Q: The target is a cytoplasmic protein from Prevotellaceae.

Target sequence: MEKAEKKQKEEEEKDRIFRQAHDCCFSNKEQIEKSEKCGCFFCGEIFSPSEITDYLPDEPPTAECPFCYTDSVIGDASGFPITKDFLKKMRKRYF

Starting minibinder: QKPYSKLSKEEIIEKKEEFMRIADEYGPKSEEVKKFIKEMRRILPRMRFHPKSERGLEILLKLQ

Modelled complex:
């Protein structure tokens, strides 16, 4: 029972962390502009903010991935790790 | 007064499923994926392409 409760609490915390990261792909122009490195959690590409050519018309605007065109871009100013492993985990949760 | 070109919840779900079929078949960076996204954004500029996101579906339905 204690072991099962600990596992459930760990899964809930992980889910919260990934939801927080997911929120960073929305209305993120300012955060992207403060970032040195961005990643797309659909296609897995890692790139600089300067490679972003388009933003979706949200307020604030939302970054479009320059490689796959989805709204799946997270910048490192978010505090989340922009790594292939993290992006792959994000893909599994949202794709 | 009726909004012009609303998609139903079922139609939006179908489009998200079609998106994933195209991405699985041709790859996420393929021209087929890019064309699908451009076409859908012409119709629904704020469409989210995260099929497992319930929040995105709710926002899209509200904004139509």

A: All structures and binding outcomes here are computed predictions, not measurements.

Q: Should I worry that Lys29Met with Phe49Leu in the binder might wreck binding?

A: Yes, binding is predicted to worsen, so the starting design stays. Binder loop residue Lys29 lies against target Cys43 and Phe67 and forms a salt bridge with Glu45, while Phe49, in another binder loop, hydrogen-bonds to target Asp71 through its backbone. The variant has no reliable pose. Methionine's lack of charge may matter, but either mutation could be responsible.

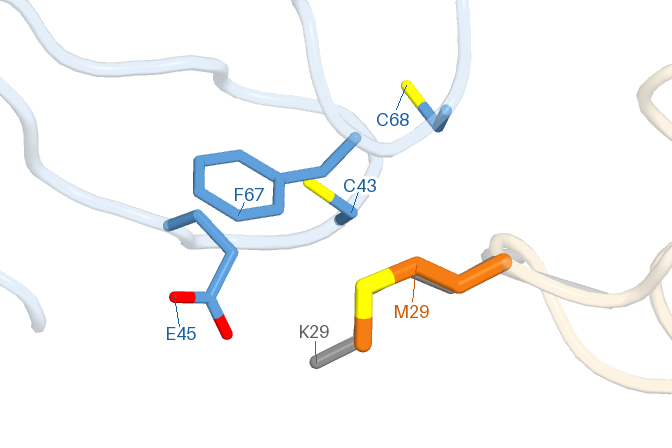
Lys29Met near target Cys43, Glu45 and Phe67, with the old side chain gray, the new one orange and target residues blue. These views use one predicted model apiece and draw its polar contacts as dashes; the text follows the consensus of the predictions, so the two can differ.

Q: What is the expected outcome of His50Gln with Ile59Arg?

A: Likely improved binding, and this becomes the running best. At binder loop position 50, glutamine keeps histidine's hydrogen bonds to target His22 and Asp71 and its packing against Phe41 and Phe95, but drops the bond to Ser72. In helix 3, Arg59 grazes target Ser27, Asp58 and Glu59, where isoleucine made no lasting contact. Binder Arg41 also gains a salt bridge to target Asp71. Positive charge may suit this acidic patch, though neither mutation can be credited alone.

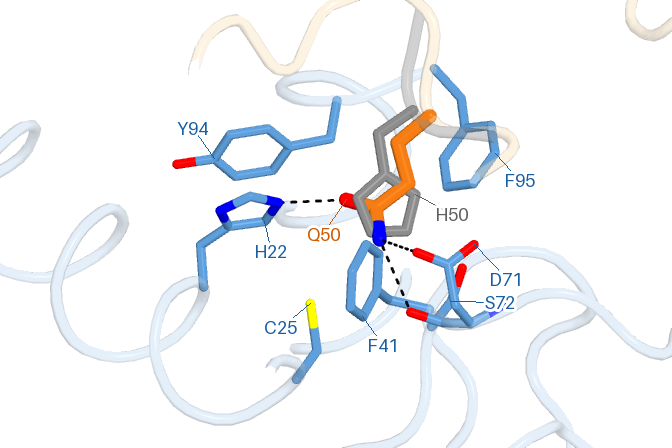
His50Gln with target His22, Phe41, Asp71, Ser72 and Phe95.

Q: Is it correct that Phe19Leu outperforms the running best?

A: No, it is predicted to underperform badly. In helix 1, binder Phe19 rests against target Phe42, Thr70 and Phe95, whereas leucine reaches only Phe42. Binder Gln50 also loses a hydrogen bond to target Asp71. The larger ring probably covers this aromatic patch better.

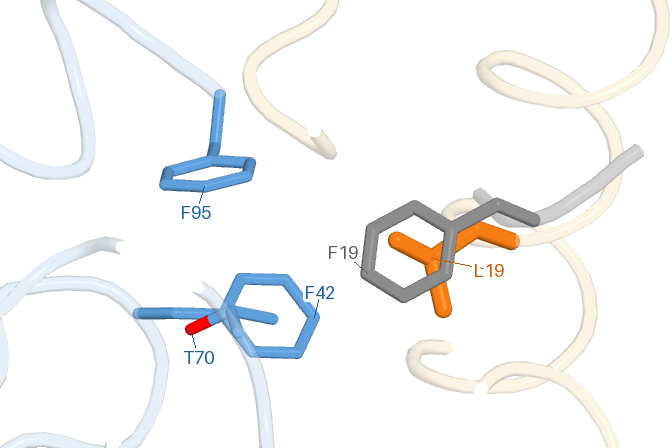
Phe19Leu beside target Phe42, Thr70 and Phe95.

Q: True or false: Arg55Val would favor binding.

A: False; it is expected to disfavor binding. From helix 3, binder Arg55 pairs with target Asp23 and leans on Phe26. Valine holds neither contact, presumably because it is short and uncharged.

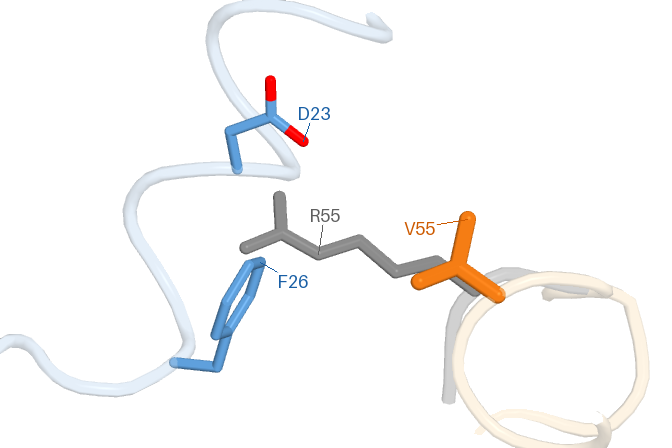
Arg55Val with target Asp23 and Phe26.

Q: If the running best acquires Ala23Phe and Arg46Asn, which way does binding move?

A: Sharply downward, the predictions say. Binder Ala23, in helix 1, touches target Phe42, and binder loop residue Arg46 bonds to the backbone of target Pro57 and pairs with Asp58. The variant cannot be placed with confidence. Crowding by phenylalanine, the lost charge or both could explain the drop.

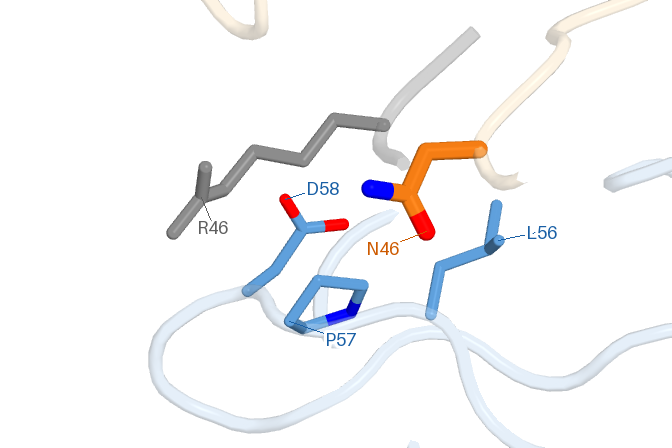
Arg46Asn near target Leu56, Pro57 and Asp58.

Q: Is Gln50Asn an improvement or a regression?

A: A large predicted regression. Binder Gln50 links target His22 and Asp71 through hydrogen bonds, and with asparagine no trustworthy arrangement emerges. Both glutamine and the original histidine extend polar atoms farther than asparagine does, so reach may be what counts.

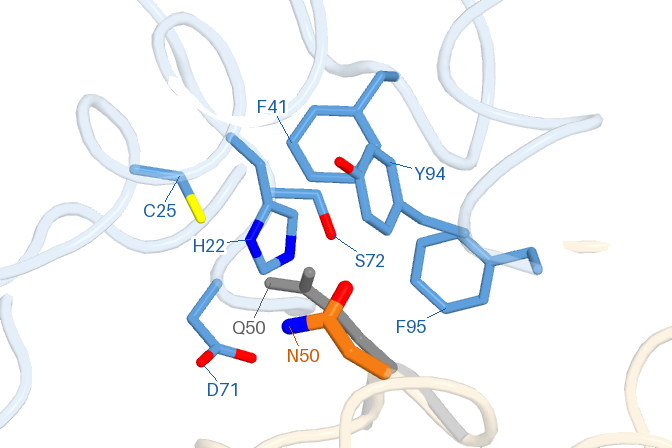
Gln50Asn among target His22, Phe41, Asp71 and Phe95.

Q: I'm worried Leu60Ile might wreck binding. Should I be?

A: No, it is predicted to enhance binding greatly, and it joins His50Gln and Ile59Arg in the running best. Neither side chain at this helix 3 position keeps contact with the target, so the contacts don't explain the gain.

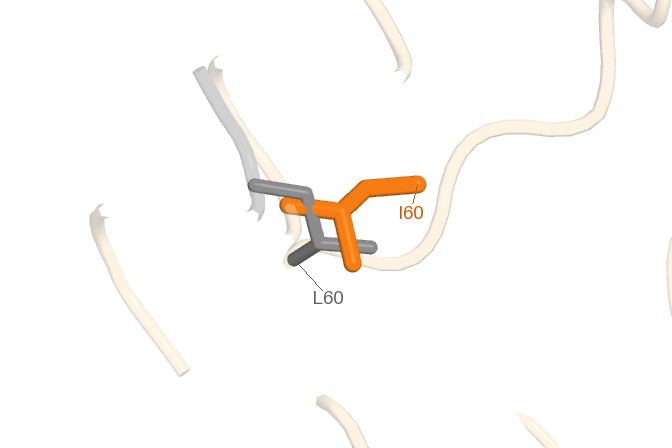
Leu60Ile, with no target residue close enough to draw.

Q: What should I expect from Met20Trp with Arg41Ser?

A: Severely impaired binding is predicted. In helix 1, binder Met20 nestles against target Phe42 and Phe95. In helix 2, binder Arg41 lies along target Leu56, pairs with Glu64 and bonds to the backbone of Tyr69. The variant's placement is uncertain. Tryptophan may be too bulky, and serine cannot form a salt bridge, but their effects aren't separable.

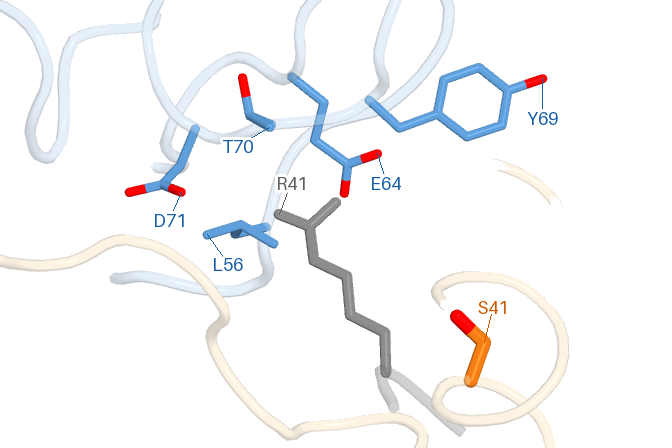
Arg41Ser, with the variant laid onto the earlier design's pose, near target Leu56, Glu64 and Tyr69.

Q: Is it correct that Arg55Val, now alongside Ile60, outperforms the running best?

A: No, its computed binding is far worse. Valine touches target Phe26 here, but the salt bridge to Asp23 is gone, and binder Arg59 loses its contacts with target Phe26 and Ser27. Both Arg55Val variants lack that bridge, suggesting the charge pair matters.

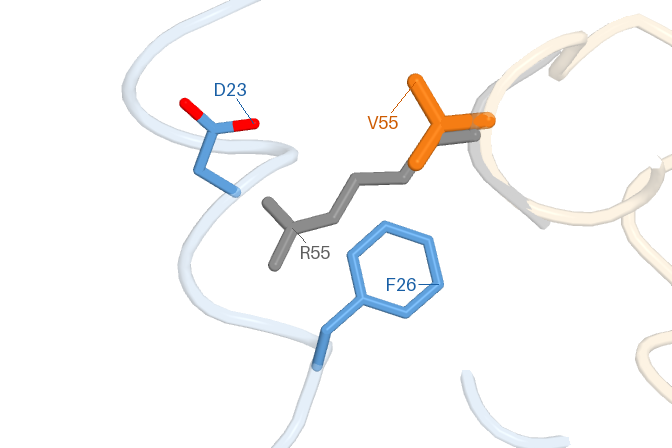
Arg55Val beside target Asp23 and Phe26.

Q: True or false: Leu44His would favor binding.

A: False; it strongly disfavors modelled binding. Neither leucine nor histidine at this binder loop position steadily touches the target, leaving the cause unclear.

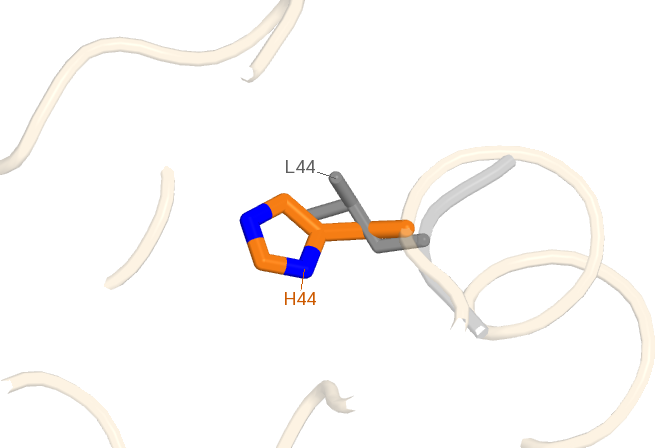
Leu44His, with no target residue near enough to show.

Q: Suppose the running best acquires Gly56Ser. Where does binding go?

A: Probably nowhere; the prediction stays flat, and glycine is kept. Either residue at this helix 3 position only brushes target Phe26. Binder Ser53 gains a hydrogen bond to target His22 while binder Arg48 loses its packing against Phe26, changes that may offset each other.

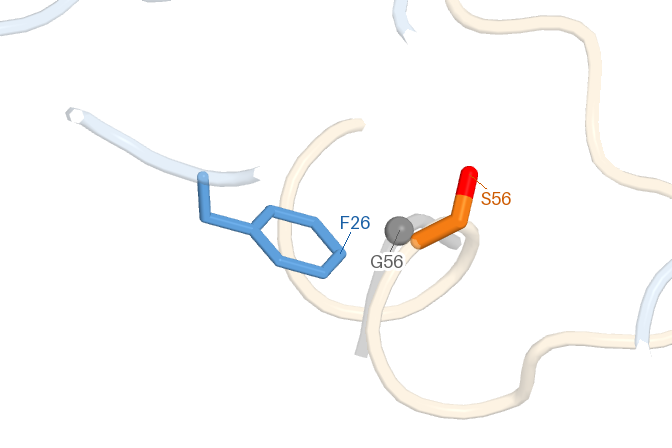
Gly56Ser next to target Phe26.

Q: Is Lys16Leu an improvement or a regression?

A: Neither; it is predicted to perform on par and isn't carried forward. This helix 1 position has no persistent target contact before or after. The bond from binder Ser53 to target His22 appears here too, without evident benefit.

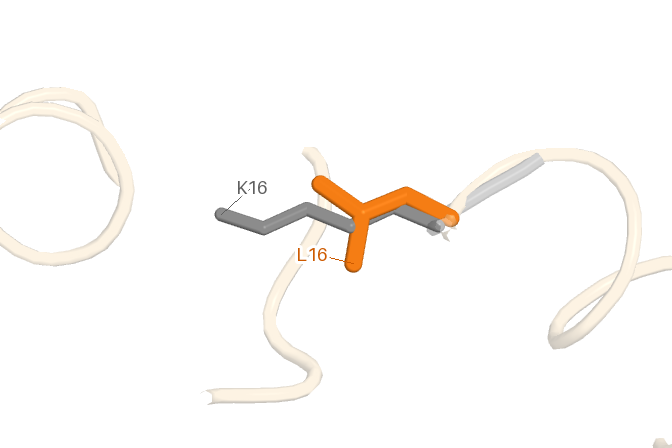
Lys16Leu, with no target residue within drawing range.

Q: Should I worry that Lys52Leu might wreck binding?

A: Yes, binding is predicted to worsen greatly. Binder loop residue Lys52 lies across target Arg93, Tyr94 and Phe95, and its backbone bonds to that of Tyr94. Leucine keeps none of this, and binder Phe19, Gln50 and Arg55 also lose some packing. Lysine's long, flexible chain may help seat the loop against the target's C-terminus.

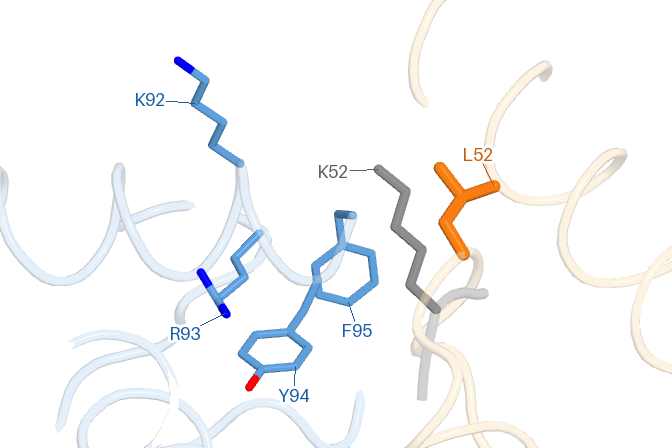
Lys52Leu with target Lys92, Arg93, Tyr94 and Phe95.

Q: What is the expected outcome of Lys2Pro?

A: Likely comparable to the running best, which stays. Neither residue engages the target from this loop at the binder's N-terminus, which may be why the mutation is tolerated.

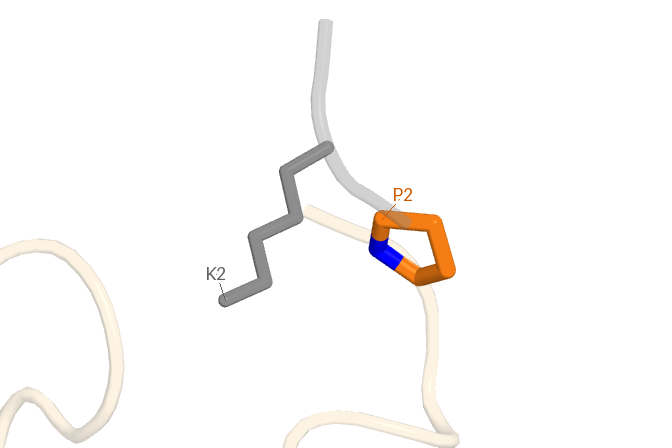
Lys2Pro, with the old binder laid onto the new pose and no target residue close enough to draw.

Q: Is it correct that Pro28Met with Val33Trp outperforms the running best?

A: No, it is predicted to fall far short. Binder loop residue Pro28 sits against target Phe42 and Cys43, while Val33 in helix 2 skims target Cys68. No dependable pose results for the variant. Losing proline's rigidity or adding tryptophan's bulk could each disturb the fit.

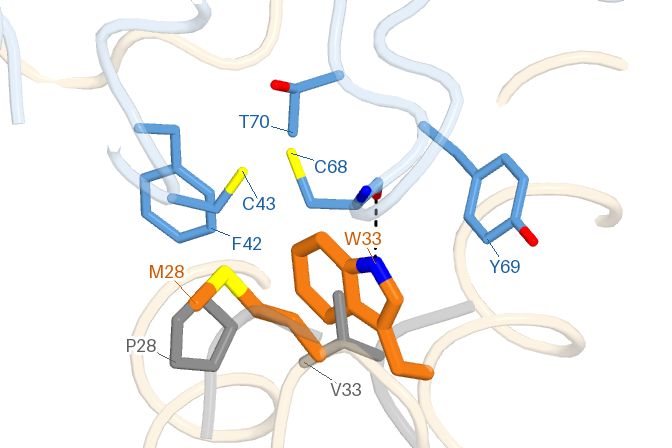
Pro28Met and Val33Trp near target Phe42, Cys43 and Cys68.

Q: True or false: Leu44His with Gly56Ser would favor binding.

A: False; predicted binding is about unchanged, and neither is kept. Binder position 44 still has no steady contact, but Ser56 now rests against target Phe26, which glycine only grazes. Binder Ser53 again gains its bond to target His22, and binder Arg48 leaves Phe26. Since Leu44His alone fares much worse, serine appears to compensate, though how is uncertain.

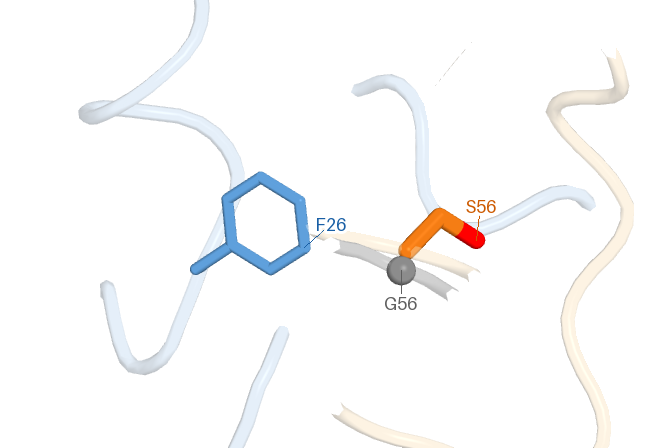
Gly56Ser beside target Phe26.

Q: Which design is best overall?

A: The one carrying His50Gln, Ile59Arg and Leu60Ile, predicted to bind far better than the start. In its confidently modelled interface, binder Arg59 lies against target Phe26, hydrogen-bonds to Ser27 and pairs with Asp58.

Final sequence: QKPYSKLSKEEIIEKKEEFMRIADEYGPKSEEVKKFIKEMRRILPRMRFQPKSERGLERILKLQ

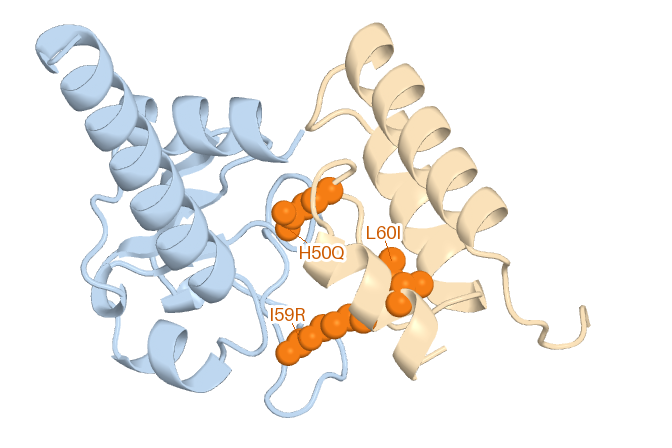
The whole final complex, with the target pale blue, the binder pale orange and side chains that differ from the start as orange spheres.

Q: What does this target want from a binder?

A: The predictions favor nonpolar cover for target Phe42 and Phe95, supplied by an aromatic ring at binder position 19 alongside Met20, small Ala23 and Pro28. They favor a polar side chain at binder position 50 long enough to reach target His22 and Asp71, and lysine at 52 against the target's C-terminus.

The favored design also meets the target's acids with long, positive side chains: binder Lys29 for target Glu45, Arg41 for Glu64, Arg48 for Asp58 and Asp71, Arg55 for Asp23, and Arg59 for Asp58. Of these, only Arg55 is mutated in isolation. Binder Lys34, Ile37 and Lys38 cover target Tyr69 but remain untested.

The predictions argue against shortening binder residues 19, 50, 52 or 55 and, less certainly, against removing the other salt bridges or adding bulk at 20, 23 or 33. Positions without target contacts count too: isoleucine is favored at 60, and histidine is disfavored at 44 unless Ser56 accompanies it.